# Fitting a minibinder to a DNA breaking-rejoining protein

How can one small protein satisfy a surface that is greasy in some places and charged in others? This site on a DNA breaking-rejoining protein from Hyphomicrobiales combines a leucine-rich helix, aromatic strands and acidic loops, and a binder must replace the hydrogen bonds to water that it displaces. All structures and binding outcomes here are computed, not measured.

Target: MKRSMSRAAVCVLLAWLPSAAGAQKTQTVRFPAGPTGTTIEASVTGDSYADYKLAVRSGQVMRVTLDPETVYFNILPPGSEGEAIFIGSMEGGSFSGTLSMDGIYTIRVYQMGAAADEGRTRGFTIDVGVK

Starting binder, 81 residues: MSEMEKELLKFVKKLKKADPYEMVELFLKMLEKIKNDPSLTKEEKLIFLKQALAVIKHRQGGTVPLKTFLEYKKIMGEVAQ

Structure prediction before any mutation:
Amino acid sequence: MKRSMSRAAVCVLLAWLPSAAGAQKTQTVRFPAGPTGTTIEASVTGDSYADYKLAVRSGQVMRVTLDPETVYFNILPPGSEGEAIFIGSMEGGSFSGTLSMDGIYTIRVYQMGAAADEGRTRGFTIDVGVK
Amino acid sequence: MSEMEKELLKFVKKLKKADPYEMVELFLKMLEKIKNDPSLTKEEKLIFLKQALAVIKHRQGGTVPLKTFLEYKKIMGEVAQ
């Protein structure tokens, strides 16, 4: 059965692009919602992502800080098709804001440019809180 | 290789050198080129618009800014009608 046709189509699209050769890898971790922050030390390699998922209620305030500056994070709202409400490569290494939707938000940590293209591994520390 | 395929390869090369704000600008220009290309059928335009989105997403952590995504959806809708 050809259940992976949409994945094959994405791979064909990306194979047309000299910077990628297939599906990107992700690492997914779920946080409990709460006012106490959580700090995680982890790493990201090449063009892979590290995804951190949080259950949130509308009106809660989320805070995210990422170090070092050579690694970036984006915040994707529930149900995202690729849109982000915060893009760290444009907006910096910290976020503090009131979230407008109920559901699972994703904090995606990634590399850009030469580090991603050359397959480098970078360590990072991310601190996340929801109140 | 079709002319629009060559344009997409140029877009990929430009994105590798662009800062994040330039990436959005290049993407929006690419969407307009595809939409307005008289040599493309409606179905070809829809395919190329989706490819352009995949290209910029790859460069920005699998995402685009929300406002940019809404403009993409608007153009997709205009082409599809």

Each round makes replacements in the current lead, the best binder so far.

Round 1. P20V+F69Y changes the binder's Pro20, which rests on target Ser89 and Met90, and its Phe69, which lies against target Glu81 and Glu83. The variant is predicted to engage the target less well than the starting design. Val20 adds target Met112, but Tyr69 loses Glu81, and binder Gln60 loses its backbone hydrogen bond to target Asn74. Those losses may outweigh the gain.

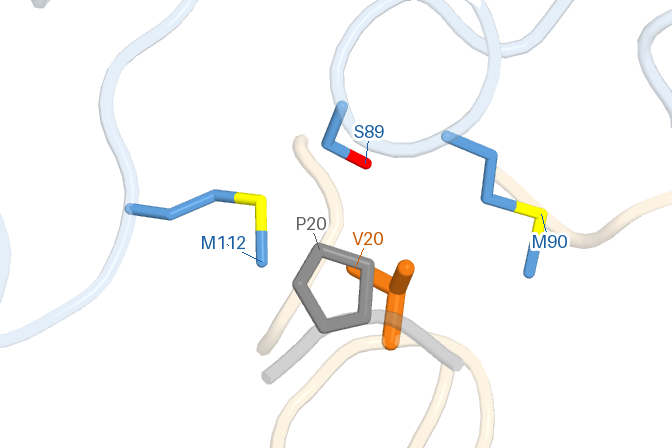
P20V near target Ser89, Met90 and Met112, with the old side chain gray, the new one orange and the target blue. Dashes in these pictures mark polar contacts in a single prediction; the text follows the consensus of the predictions, so the two can differ.

Round 2. K57H replaces a helix 3 lysine that hydrogen-bonds to the backbone of target Glu81. Predicted binding declines. His57 only grazes target Tyr49, Glu81 and Gly82; its shorter, stiffer side chain may fit this spot poorly.

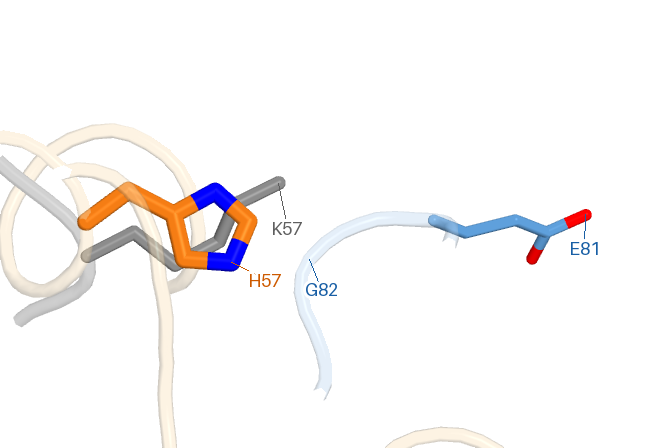
K57H beside target Glu81 and Gly82.

Round 3. I47V+K57M changes the same lysine along with binder Ile47, which has no lasting target contact. Modelled binding rises, making this the current lead. Val47 brushes target Val10, and Met57 brushes Glu81 and Gly82. Lysine's hydrogen bond is evidently dispensable, but such light contacts explain neither the gain nor which replacement provides it.

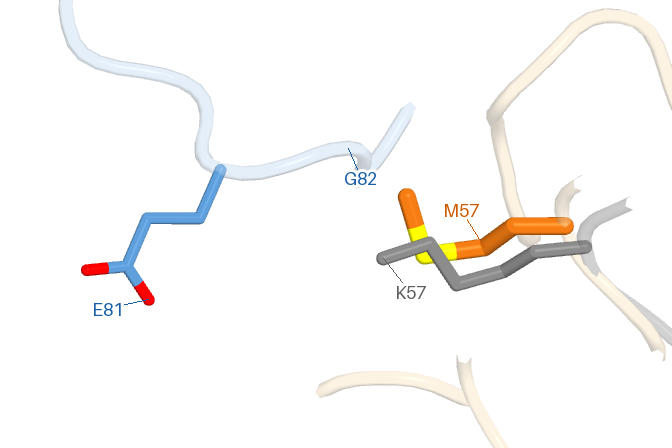
K57M beside target Glu81 and Gly82.

Round 4. E5Y+V64T alters binder Glu5, which sits against target Ala9, and loop residue Val64, whose backbone hydrogen-bonds to target Gly82 and Ala84. The variant is expected to associate far less readily than the current lead. Tyr5 finds no steady contact, while Thr64 keeps the backbone bonds. Either replacement could be responsible.

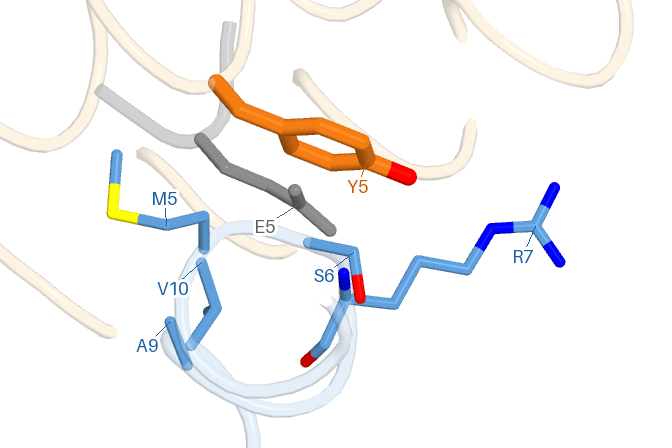
E5Y near target Met5, Ala9 and Val10.

Round 5. Y21K+V64T pairs that loop replacement with a change at binder Tyr21, which leans on target Met90 and hydrogen-bonds to its backbone. Predicted engagement is much worse. Lys21 scarcely reaches Met90, although binder Glu5 and Phe48 pick up target Leu13. Losing the tyrosine is a plausible cost, but V64T, shared with the previous round, is also suspect.

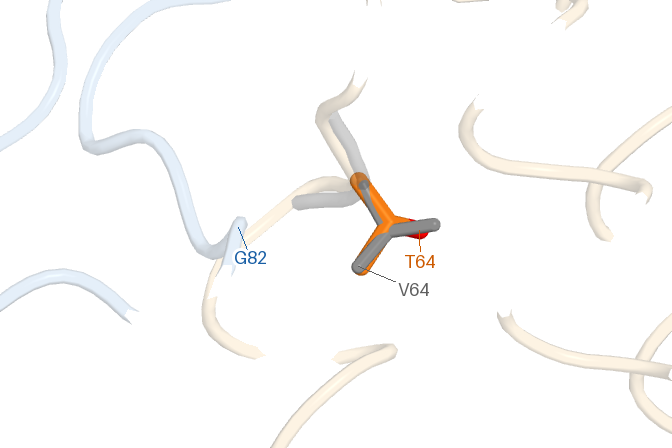
V64T beside target Gly82.

Round 6. G62T adds a side chain to a binder loop glycine that skims target Gly82 and Arg108. Computed binding declines sharply. Thr62 meets target Tyr49, but binder Gly61 loses its backbone bond to target Arg108, and binder Thr63 leaves Gly82. Threonine branches next to the backbone, which may distort the loop.

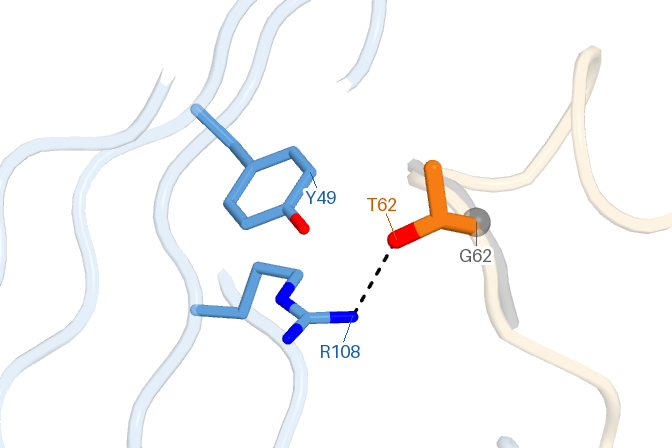
G62T near target Tyr49 and Arg108.

Round 7. V64F+F69W enlarges binder Val64, backbone-bonded to target Gly82 and Ala84, and binder Phe69, against target Glu81 and Glu83. Modelled binding drops steeply. Phe64 adds packing on Gly82 and Glu83, Trp69 keeps both glutamates, and binder Phe48 gains target Leu13. However, binder Thr63 leaves Ala84 and binder Lys73 loses its salt bridge to Glu81, suggesting that the bulk displaces neighbours.

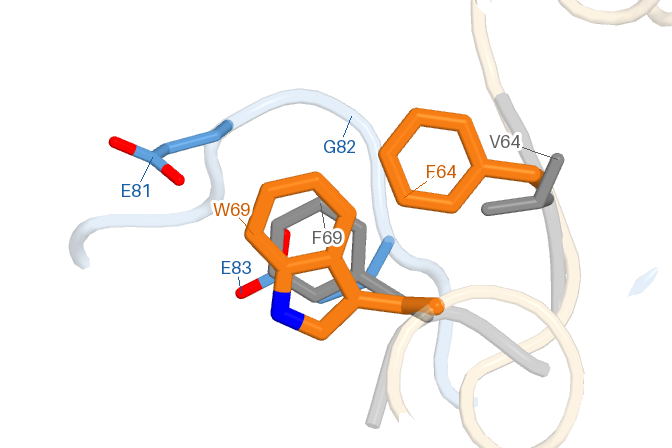
V64F+F69W against target Glu81, Gly82 and Glu83.

Round 8. E5D+R59K preserves the charges of binder Glu5, on target Ala9, and binder Arg59, salt-bridged to target Asp117. The variant is predicted to associate less readily. Both interactions survive, so the contacts leave the decline unexplained.

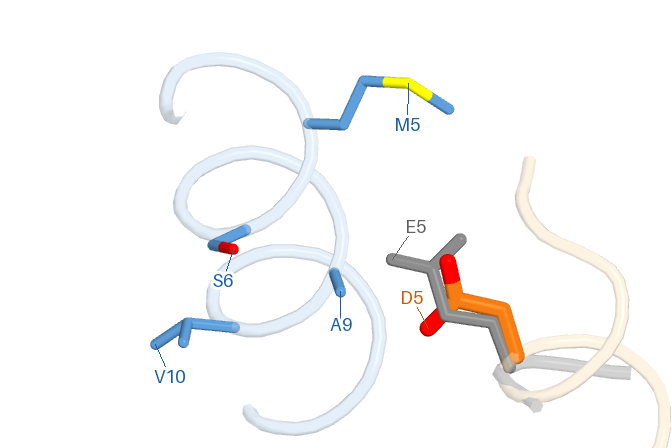
E5D near target Met5, Ser6, Ala9 and Val10.

Round 9. E5R+F69L reverses the binder's charge beside target Ala9 and removes its aromatic ring from target Glu81 and Glu83. The target is engaged far less well in the prediction. Arg5 still touches Ala9, but Leu69 keeps only Glu83, and binder Leu66 loses its backbone bond to target Ala84. Helix 4 may sit less securely, though the charge reversal could also matter.

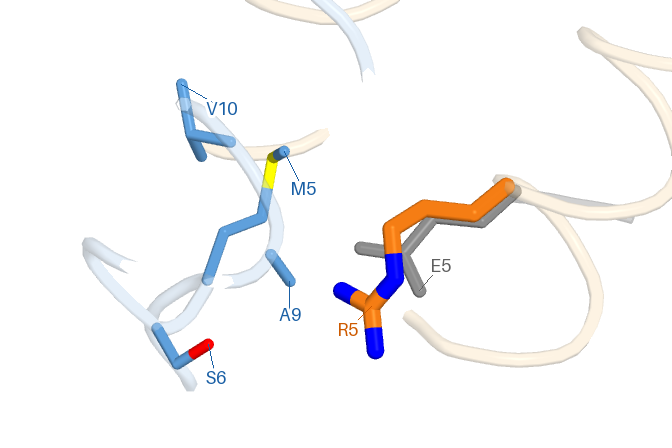
E5R near target Met5, Ser6, Ala9 and Val10.

Round 10. L8A trims a helix 1 leucine that rests on target Leu13. Predicted binding holds about steady, and the current lead stays. Ala8 touches target Trp16 while binder Phe48 takes up Leu13, so this greasy patch seems able to swap partners.

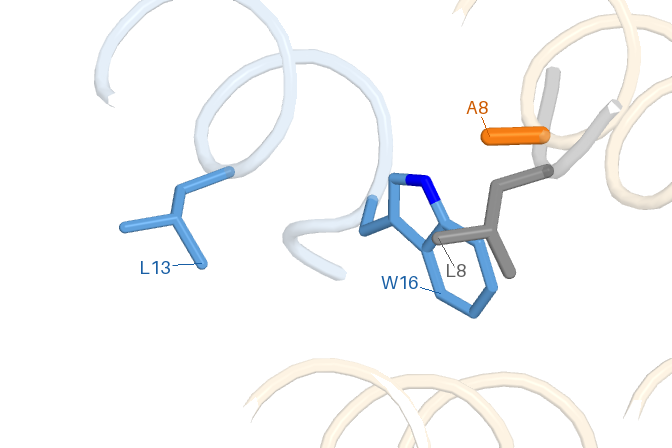
L8A near target Leu13 and Trp16.

Round 11. G61M+L66W changes binder Gly61, backbone-bonded to target Arg108, and binder Leu66, which lies on target Glu83 and backbone-bonds to Ala84. Modelled binding falls a long way. Both bonds persist, while Met61 gains target Asp47, Tyr49 and Tyr110, and Trp66 gains Pro77. Yet the binder shifts, pulling its His58, Gln60 and Thr63 from target Asp47, Asn74 and Gly82, respectively. The larger side chains probably fit only at their neighbours' expense.

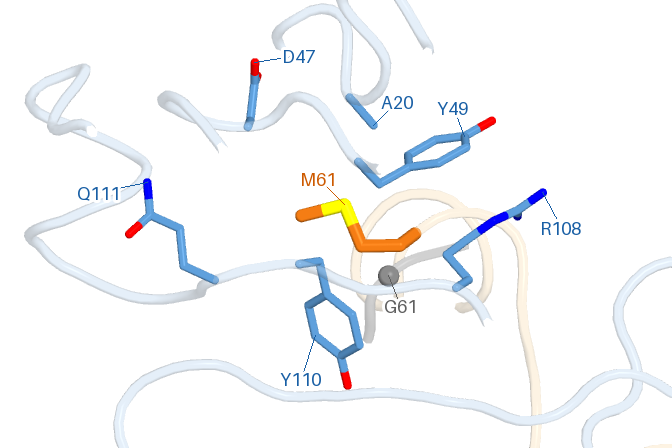
G61M among target Asp47, Tyr49, Arg108 and Tyr110.

Round 12. A54R+T63S changes binder Ala54, which grazes target Leu17, and binder Thr63, which hydrogen-bonds to target Asn74 and nestles against Leu76, Gly82 and Ala84. The variant is expected to associate more readily and becomes the current lead. Arg54 brushes target Pro18, Ser19 and Ala20. Ser63 keeps the hydrogen bond but sheds the packing, and binder Gly61 loses its bond to target Arg108. These contacts do not explain the improvement, and neither replacement is tested alone.

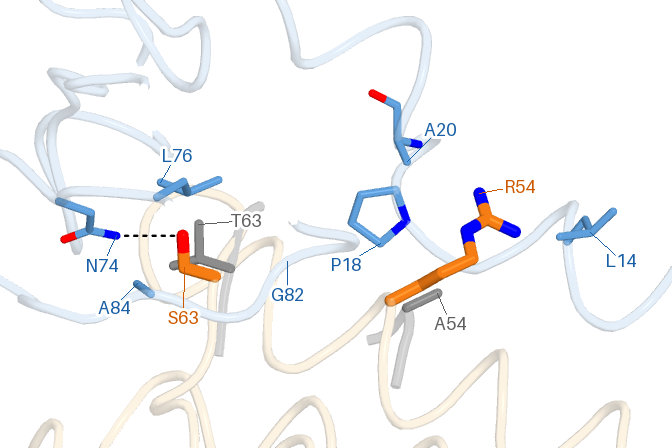
A54R+T63S with target Pro18, Ala20, Asn74, Leu76, Gly82 and Ala84.

Round 13. S63P removes the binder serine that hydrogen-bonds to target Asn74. Predicted engagement is far worse, with no reliable bound arrangement. Proline lacks a hydroxyl and restricts the backbone, and either could upset the loop.

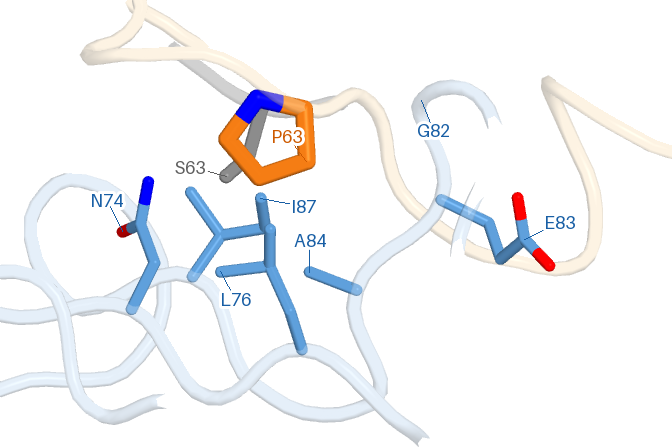
S63P near target Asn74, Leu76 and Ala84.

Round 14. P20L+S63H replaces binder Pro20, on target Ser89 and Met90, and the serine bonded to target Asn74. Computed binding declines heavily, and the binder's placement is too uncertain to assign contacts. Histidine may be too large for position 63, though Leu20 could contribute.

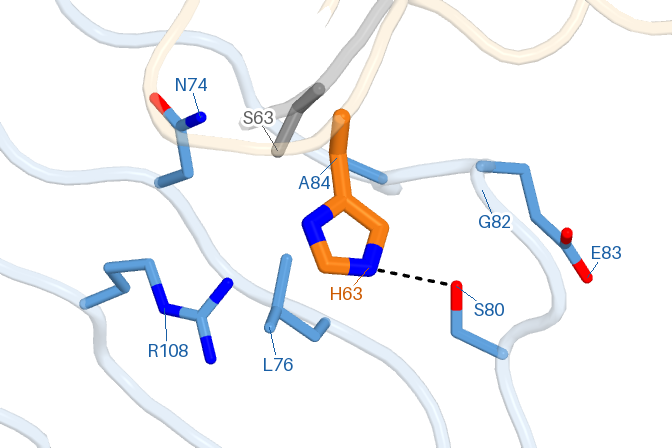
S63H near target Asn74, Leu76, Gly82 and Arg108.

Round 15. V47L+S63F enlarges binder Val47, now resting on target Val10, and again replaces the serine at target Asn74. Modelled binding plunges, with no dependable placement. Leu47 cannot be cleared of blame, but the results at position 63 are consistent with a need for a small hydroxyl side chain.

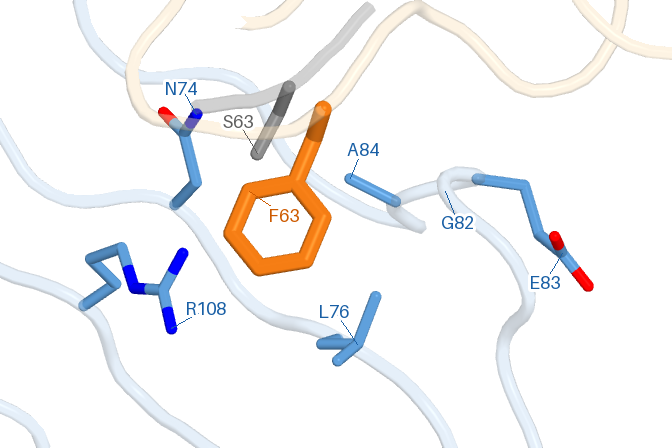
S63F near target Asn74, Leu76, Gly82 and Arg108.

Round 16. P20W+R59Y puts aromatics in place of binder Pro20, on target Ser89 and Met90, and binder Arg59, paired with target Asp117. The variant is predicted to associate much less readily. Trp20 keeps only Met90, and Tyr59 trades the salt bridge for glancing contact with target Pro18 and Met112. Binder Tyr21 loses its hydrogen bond to Met90, and binder Met23 leaves Met112. Lost charge pairing and a disturbed helix 2 probably both contribute.

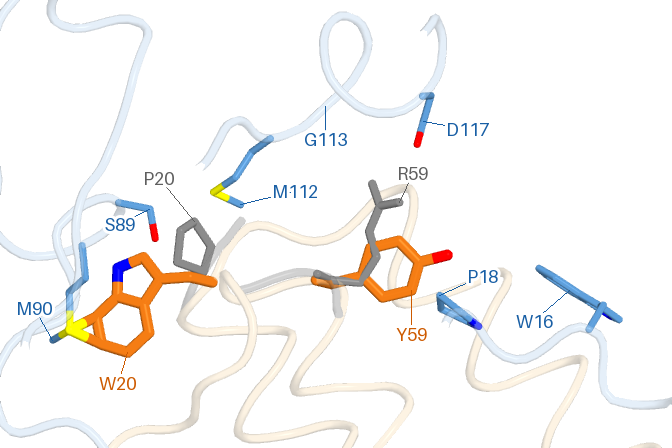
P20W+R59Y with target Pro18, Ser89, Met90, Met112 and Asp117.

Round 17. G62E replaces the binder glycine whose backbone now hydrogen-bonds to target Tyr49. Predicted engagement is better, and this becomes the current lead. Glu62 lies against Tyr49 and backbone-bonds to target Arg108, while binder Gly61 regains its own Arg108 bond. Unlike threonine, tried in an earlier lead, glutamate is unbranched near the backbone and may reach Tyr49 without straining the loop.

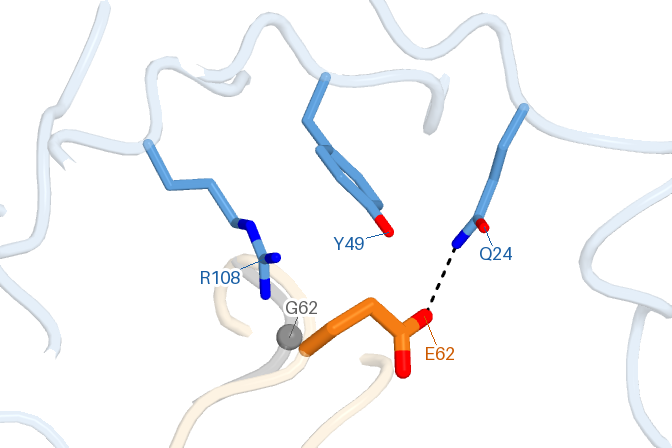
G62E near target Gln24, Tyr49 and Arg108.

Round 18. E62F replaces that glutamate, which rests on target Tyr49 and backbone-bonds to Arg108. Predicted binding declines. Phe62 keeps both interactions and adds target Asp47, while binder Ser63 gains target Leu76, but binder Gly61 loses Arg108. As with threonine, added packing may not repay that lost bond.

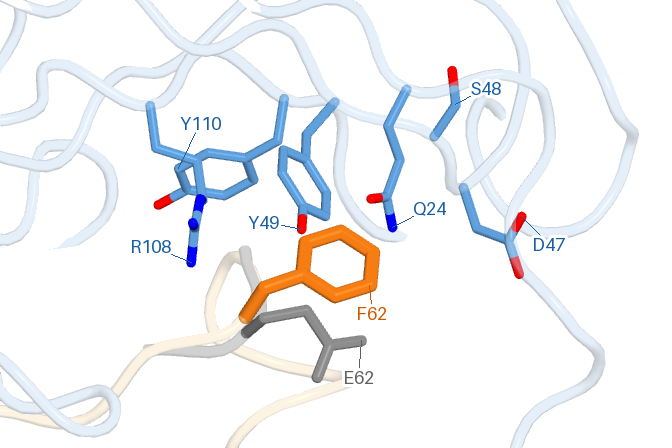
E62F near target Asp47, Tyr49, Arg108 and Tyr110.

The best design overall comes from round 17 and carries I47V+A54R+K57M+G62E+T63S. It is predicted to bind far better than the start, with a confidently modelled interface.

Final binder: MSEMEKELLKFVKKLKKADPYEMVELFLKMLEKIKNDPSLTKEEKLVFLKQALRVIMHRQGESVPLKTFLEYKKIMGEVAQ

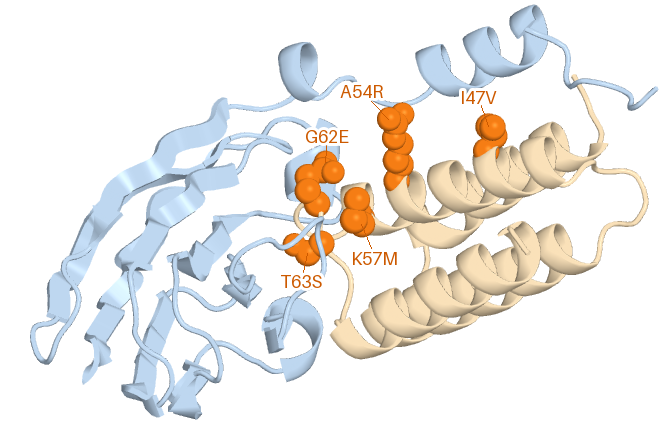
The final complex, with the target pale blue, the binder pale orange and the changed side chains as orange spheres.

What does this target want? The predictions favor a binder whose residues 60 to 66 present backbone hydrogen bonds to target Asn74, Arg108, Gly82 and Ala84. Within that stretch, they favor glycine at 61, glutamate at 62 against target Tyr49, and serine or threonine at 63 for Asn74, with Val64 and Leu66 retained.

Around it, the preferred designs keep binder Pro20 and Tyr21 on target Met90, Arg59 paired with target Asp117, and Phe69 across target Glu81 and Glu83. Binder Glu5 stays beside target Ala9, and methionine suits position 57, at least alongside Val47. Most of these preferences rest on paired replacements and remain tentative. Binder position 8 tolerates leucine or alanine.

The predictions argue against threonine or phenylalanine at binder position 62, proline and probably large rings at 63, histidine at 57, and bulk that gains contacts by dislodging its neighbours.